# Designing a minibinder against D-alanine–D-alanine ligase

## The starting design and how it sits

The target is bacterial D-alanine–D-alanine ligase, an enzyme that joins two D-alanines into a building block of the cell wall. The sequence shown may be one domain of it.

Target sequence: MSKKRICLLFGGKSGEHEISLQSAKAVHEALDKNKYDITLIGIDKTGRWFLGEGATYLLQAEDYKTTQLNTAAMQAVVPAPEAGAASLVAKNNGQEVGTIDLVMPIMHGPFGEDGKLQGMLECLGVPYVFSGVLASALGMNKYKAKLVASKAGLKTAADIALTRGADFNLENIISELSLPVVVKPNELGSSVGMTIAKTKEELERGMEIAFKHDEQIILEQFIAGRELTVPVMGNNPAAPLPVIEIIPKVSAWFDYKAKYESGGSDEVCPAQIPDEIKQRAQADAVKIFQALGCADLARVDFIWSKEDNNLYFLEINTIPGLTSASLTPKAAQAAGMSFSEFLDKLIELAVARQKNKKTIRKL

The binder is an 82-residue helical minibinder.

Starting sequence: MGLTREELLDLVRSARYGSGYPNARTRDAFFDSLEAVVQSPGYDVDAVIAQAEALRDAHEDEDFRDMADLFVLHLKGARDAS

The predicted pose of the binder on its target:
């Protein structure tokens, strides 16, 4: 049998560009070159798509602050819907990139994780790893993900969603949610624009900042507790991986946000928590994964409140970080999979899903 | 009633990791400067606030100014509550 032809698609315009490069580098190094024929497609911070030396250069750059690219050596590519399974052509001469069996998009945050990239790949007829258009879009939208989680029986913090320009009353917000209030952009996956407001003045300022990053923001009741995260892998059935606890290295201020900063937390996998809590977190993670219609892999975040012993759903990451030190590969290792074996299984899930999709009668 | 040196150090150190500012070098320079004020012999929460305000006002990047401004508000809130 010929090798499966895998395209690693990475980089992008979002603030998570560098994490994407690190994940793609780790994935590229770990994929078994005897099983797979790898094509690299890099997207720079301006949104230009590159093949060949340009993609390799982006992937191998150790210091993203290095400002110069040798564009003379780079082969730009463009989407070409008529190009069959490849659907990408070299910009300078229109030649197809070659046949691709599967795209693995290692792009985090806006564009890559919110359904936009998935929609483009669907239009091009290119099979891909991870969740599709709807699940990605719902997962990126914190307010809507919480509505779906609540419908599926998960606990969520009390919240208020606001659109820029809407009338609001700070005293009513505080009366309903109680300080501290978590203020965050609705559709960002990092701590960008996020505030834990302990005073009315901080709440007002935090809302101004969050609105710099999104047309819609979410205001949440602050839940004091222990942060747990659960990768879910599979497609009917979907199964949880071991639970990870994220433990802040510093005291209580910003505990909720520490997981997003380098050096801010320890990650314990398997989490050292009661078996009953572990099983609840895993069950709830599978429920929301299924309720959103996720595919192949996602990572679900919770707060375990010691005050009321509830697990509160926070968010879901449909393209989680994939460096060998990232949370999901760490959980896979705790389950007895090497990083290479984990990637093999991820590819197998996506391939099997695409075959099943082709058997569904369309109307 | 005021913030102890240890409490103020904890506040500054924990805020570094929860600030949300994407440029780690710039973020770390800001919090390192504040930590140095806290560790000085004549530490004063108002001196930390003044340093944070000075760094905020001197910087051109809007996102940095927002981070610093929020931390100034946090410091003032903690001072007034103690």

Two parts of the binder do most of the touching. Helix 4 lies along the target's 201–212 helix. There the binder's D66 and D69 form salt bridges with the target's R205, and D66 and E62 do the same with the target's K212. Between these charges, the binder's L70 and L73 rest on the target: L70 on T195, R205 and I209, L73 on E201, E202 and R205. At the end of this row, the binder's H74 hydrogen-bonds to the target's E202 and lies against W253.

The second part is the end of helix 1 and the loop after it. The binder's S14 and Y17 contact the target around V250, Y17 also reaches E261 and G263–G264, and the backbone of G18 hydrogen-bonds to the target's K257. From helix 2, the binder's R27 pairs with the target's E261.

Structures and effects alike are computed, not measured: each effect reflects how a structure prediction model scores the interface. Each variant below is compared with the parent sequence, the best design so far.

## Helix 4 along the target's 201–212 helix

The first variant carries R13S + L73E. In the parent sequence, R13 only grazes the target's V250, while L73 lies against the target's E201, E202 and R205. The pair is predicted to diminish binding greatly, so the parent sequence stays. The model finds no reliable pose to read contacts from. One plausible factor is charge, since L73E places a negative side chain beside two target glutamates.

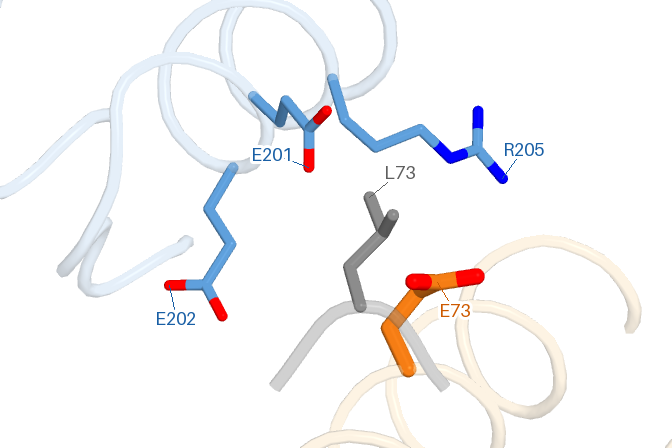
Close-up of L73E, with the old side chain in gray, the new one in orange and the target's E201, E202 and R205 in blue. The close-ups each come from a single predicted structure, whose polar contacts are dashed; the discussion ignores those that don't recur across predictions.

The next variant changes neighbors, L73F + H74N. L73 has the contacts just described, and H74 hydrogen-bonds to the target's E202 through both backbone and side chain. The modelled interaction gets much weaker, and the parent sequence is kept. Again the placement is too uncertain to interpret. Phenylalanine is as nonpolar as leucine, so polarity at 73 doesn't explain this loss, and the contacts don't either.

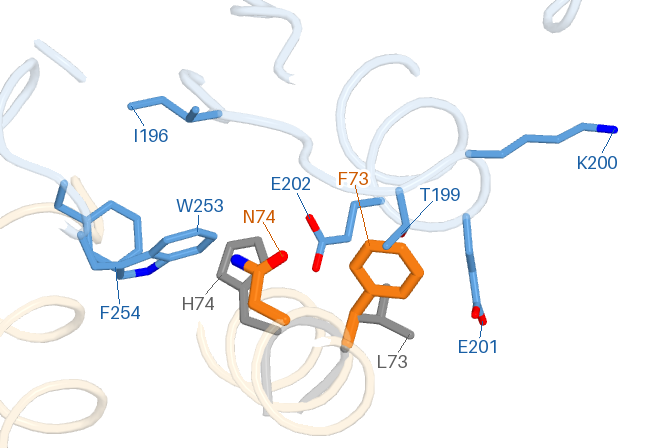
Close-up of L73F and H74N laid onto the earlier design's pose, with the target's E201, E202, W253 and F254 among the residues drawn.

## The loop after helix 1, together with helix 4

Now consider G20Y + D66I. G20 sits in the loop, just within reach of the target's S191, V192 and E261. D66 holds salt bridges with the target's R205 and K212 and lies against I209. This pair is computed to be strongly unfavorable, and the parent sequence is unchanged. No trustworthy pose emerges, but isoleucine cannot replace the negative charge that faces two positive target residues, which probably contributes.

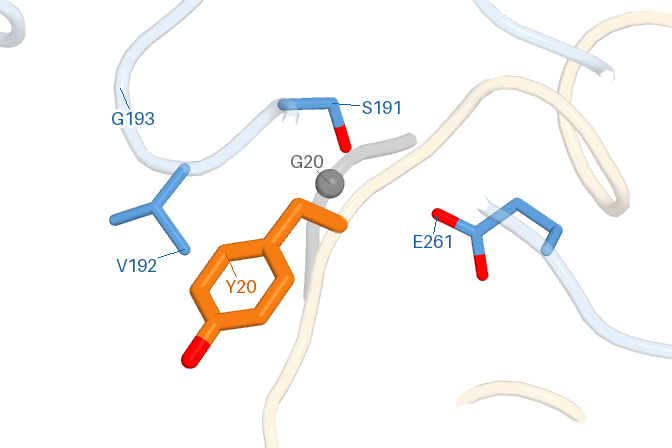
Close-up of G20Y laid onto the earlier design's pose, with the target's S191, V192, G193 and E261.

Another loop-and-helix pair is S19L + H74R. S19 makes only slight contact with the target's K257, and H74 has its hydrogen bonds to E202. The pair is predicted to boost binding, and it becomes the new parent sequence. R74 now forms a salt bridge with the target's E202 and hydrogen-bonds to the backbone of I196, though it also sits near the like-charged K198. L19 just reaches M194 and T195. The whole pose shifts: the binder's G18 and G20 gain backbone hydrogen bonds to the target's I196 and M194, while S14 and Y17 let go of V250. The new salt bridge probably helps, but the two mutations can't be separated.

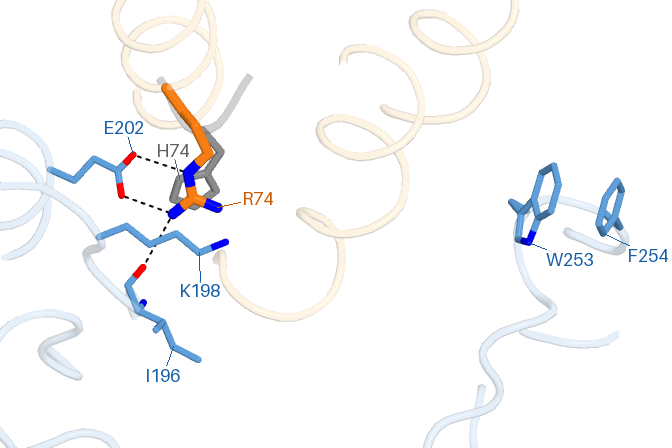
Close-up of H74R, with the target's I196, K198, E202, W253 and F254.

Next comes D66E + L70A, within helix 4. D66 bridges the target's R205 and K212, and L70 fills the space by T195, R205 and I209. The modelled interaction becomes far weaker, so the parent sequence stands. The new contacts can't be read with confidence. D66E keeps its negative charge, so the likelier culprit is L70A, which removes nonpolar bulk, though the pair leaves this unproven.

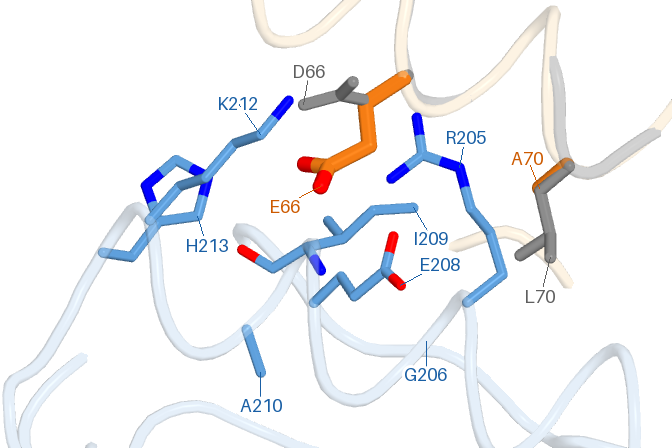
Close-up of D66E and L70A laid onto the earlier design's pose, with the target's R205, I209 and K212 among the residues drawn.

The variant L73M + R74D returns to the end of helix 4, where L73 touches the target's E201, E202 and R205 and R74 pairs with E202. It is computed to be unfavorable, and the parent sequence remains. The model settles on no dependable pose. A reasonable inference is that R74D swaps attraction for repulsion near E202.

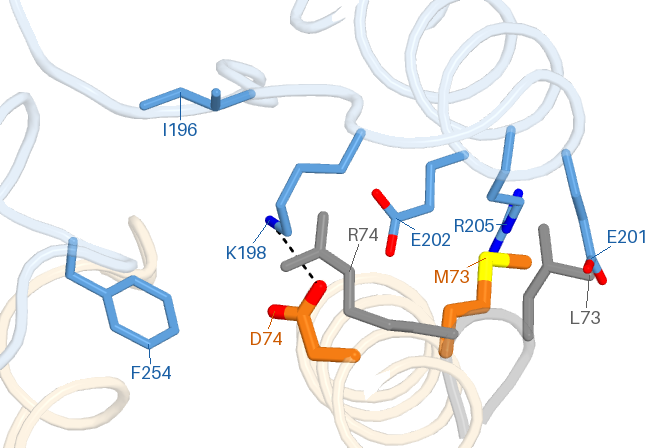
Close-up of L73M and R74D, with the target's I196, K198, E201, E202, R205 and F254.

In G20Y + R74Y, two tyrosines arrive together. G20 holds a backbone hydrogen bond to the target's M194, and R74 has its salt bridge with E202. Binding is predicted to diminish, and the parent sequence is retained. Y74 still hydrogen-bonds to the backbone of the target's I196 and lies against E202, W253 and F254, but the salt bridge is gone. Y20 covers S191 and V192 while its backbone bond to M194 disappears, as does G18's to I196. These lost polar contacts may outweigh the added aromatic surface.

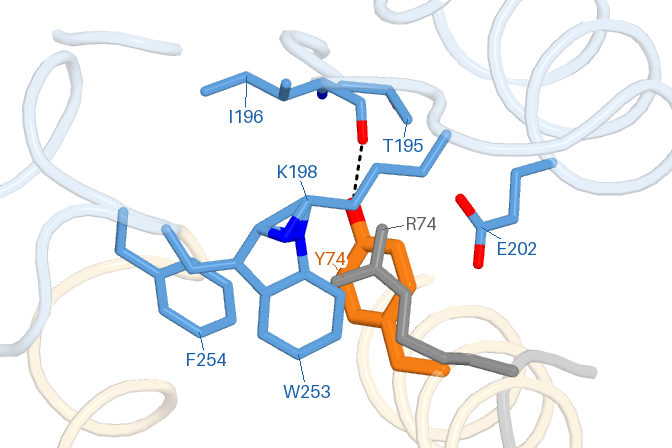
Close-up of R74Y, with the target's T195, I196, K198, E202, W253 and F254.

## Helices 1 and 2 and the loop between them

The variant R13N + E35D moves to the helices on the other side. R13 rests on the target's W253, and E35 has no steady contact with the target. The modelled interaction gets weaker, and the parent sequence is kept. N13 sits by V250 and Y260 instead, D35 still touches nothing steadily, and the pose shifts. Asparagine is shorter and uncharged, which may matter, but the contacts give no clear reason.

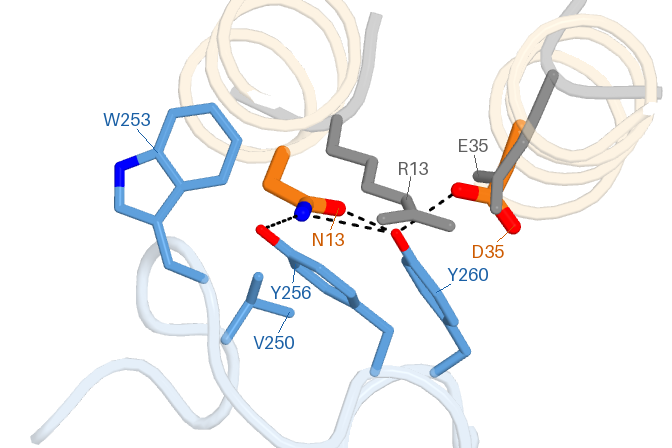
Close-up of R13N and E35D, with the target's V250, W253, Y256 and Y260.

Y21F + T26E joins a loop change to one on helix 2. Y21 makes only slight contact with the target's S191, and T26 makes none that lasts. The pair is predicted to boost binding by a large margin, and it becomes the parent sequence. Neither new side chain does much at the interface: F21 just reaches V192, and E26 stays clear of the target. The changes are elsewhere, as the pose shifts. The binder's Y17 now rests on the target's P248, G20 gains a backbone hydrogen bond to G193, and M67 meets G193. The better fit probably comes from this resettling, but what causes it is unclear.

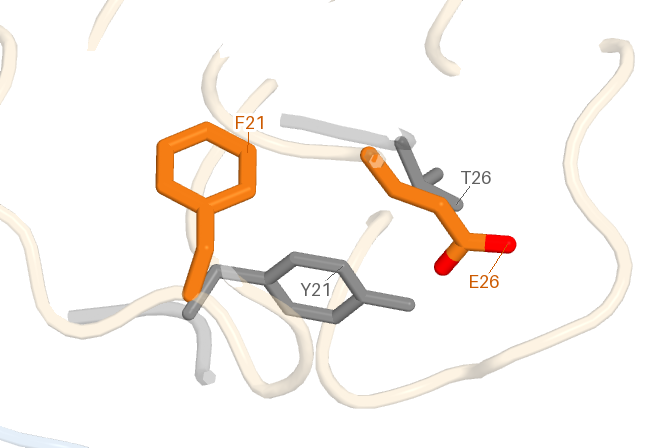
Close-up of Y21F and T26E, with no target residue close enough to be drawn.

In R16Y + D32I, R16 lies against the target's V250 and D32 has no steady contact. The effect is predicted to be roughly neutral, so the parent sequence doesn't change. Y16 loses V250, while I32 picks up W253 and the binder's S14 hydrogen-bonds to K198. Small losses and gains may simply cancel.

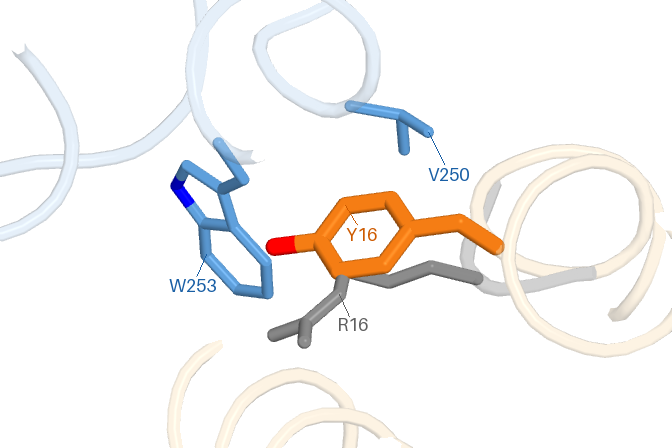
Close-up of R16Y, with the target's V250 and W253.

## Where helix 4 meets the glycine loop, and Y17

E35D + M67F pairs a non-contacting position with one at the interface, since M67 touches the target's G193 and I209. This variant is computed to be strongly unfavorable, and the parent sequence stays. No pose is clear enough to show why. Phenylalanine's rigid ring may fit this spot less well than flexible methionine.

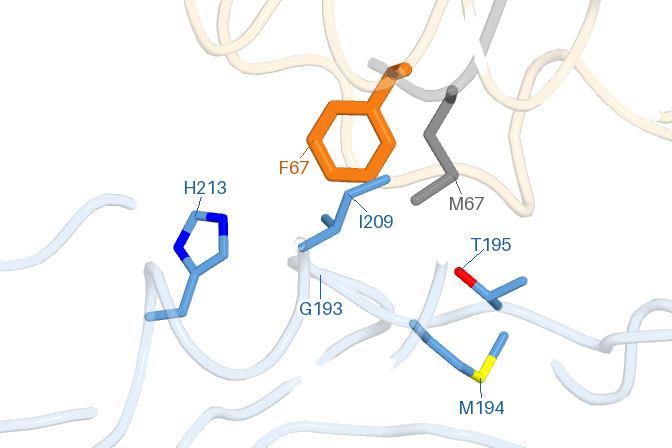
Close-up of M67F, with the target's G193, M194, T195, I209 and H213.

Y17Q + R74E changes both ends of the interface. Y17 lies against the target's P248 and K249, and its side chain hydrogen-bonds to the backbone of K249. R74 pairs with E202. Binding is predicted to diminish sharply, leaving the parent sequence in place. Q17 keeps only P248. E74 gains a salt bridge with K198 but now faces the like-charged E202. Either the lost tyrosine contacts or the reversed charge could be responsible.

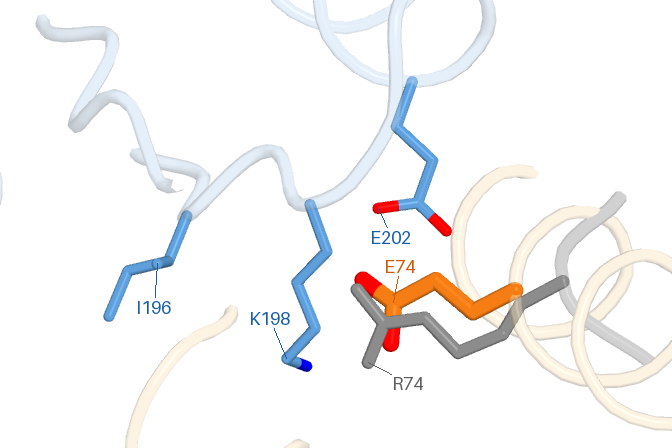
Close-up of R74E, with the target's I196, K198 and E202.

## The outer faces of helices 1 and 2

A15G + R16Y tests R16Y with a different partner. A15 has no steady contact, and R16 lies against the target's V250. The modelled interaction is about as strong as before, and the parent sequence carries on. Both new residues lack steady contacts, and Y17 loses P248 as the pose shifts. R16's contact with V250 seems to matter little.

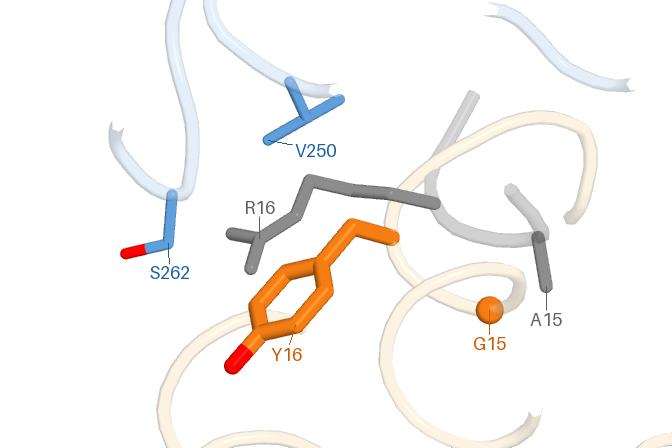
Close-up of A15G and R16Y, with the target's V250 and S262.

For D32I + Q39R, neither original residue steadily touches the target. The prediction is again close to neutral, so the parent sequence is unchanged. I32 reaches W253 and R39 reaches F254, yet these added contacts bring no clear benefit, perhaps because they lie at the edge of the interface.

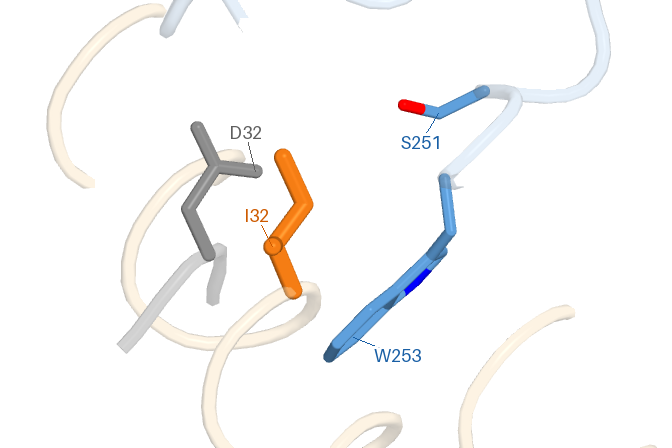
Close-up of D32I, with the target's S251 and W253.

## The loop against the target's 191–196 stretch

L19S + G20P alters two loop neighbors. L19 just meets the target's M194 and T195, and G20 makes backbone hydrogen bonds to G193 and M194. The pair is predicted to weaken binding greatly, and the parent sequence holds. P20 touches S191, but G20's backbone bonds are gone, along with G18's to I196. Proline has no backbone N–H to offer, which probably contributes.

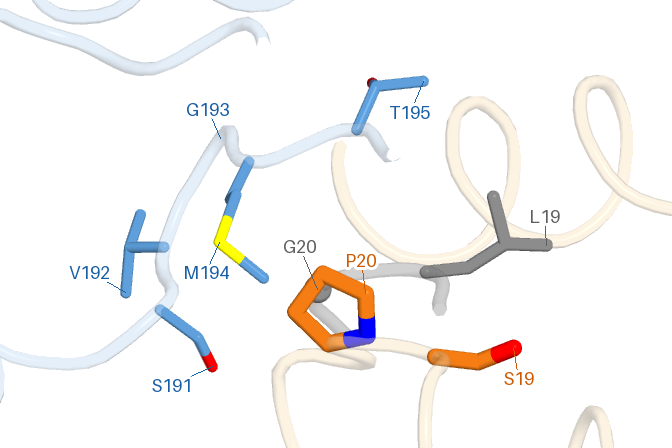
Close-up of L19S and G20P, with the target's S191, V192, G193, M194 and T195.

## The best design and what this target wants

The best design is the starting sequence with S19L, Y21F, T26E and H74R, and its binding is predicted to be far stronger than at the start.

Final sequence: MGLTREELLDLVRSARYGLGFPNARERDAFFDSLEAVVQSPGYDVDAVIAQAEALRDAHEDEDFRDMADLFVLRLKGARDAS

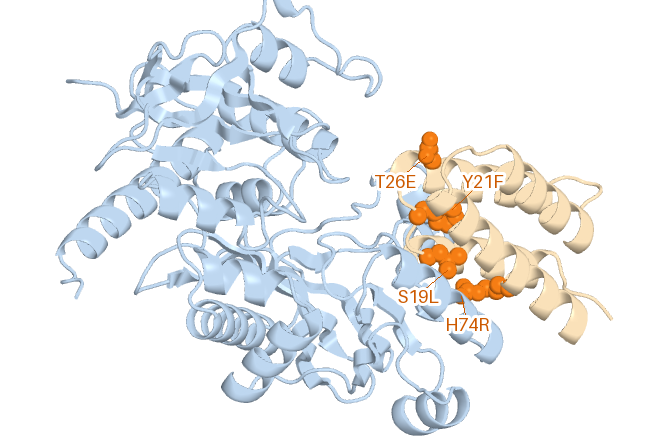
The whole final complex, with the target in pale blue, the binder in pale orange and the side chains that differ from the start as orange spheres.

The predictions favor a helix that matches the target's 201–212 helix in both charge and shape. Acidic side chains at 66 and 69 suit the target's R205 and K212, though 69 is never varied. Nonpolar side chains suit 67, 70 and 73, but not just any will do: every replacement tried there belongs to a losing pair, including phenylalanine at 67 and 73. Position 74 favors arginine, which can pair with the target's E202. Aspartate, glutamate and tyrosine there all come with weaker predicted binding, always beside a second mutation.

In the loop, the predictions favor glycine at 20, whose backbone bonds to the target's G193 and M194. Tyrosine and proline both appear only in losing pairs. At 17, tyrosine looks worth keeping for its contacts with P248 and K249, although its one replacement is tested alongside R74E.

The edges are more tolerant. R16Y and D32I each appear in two nearly neutral variants, so new contacts there promise little. Position 13 deserves more care, as both of its replacements sit in losing pairs. Above all, avoid negative charge next to the target's E201 and E202, and avoid loop changes that cost backbone hydrogen bonds. Since every variant joins two mutations, single changes would be the best way to test these lessons.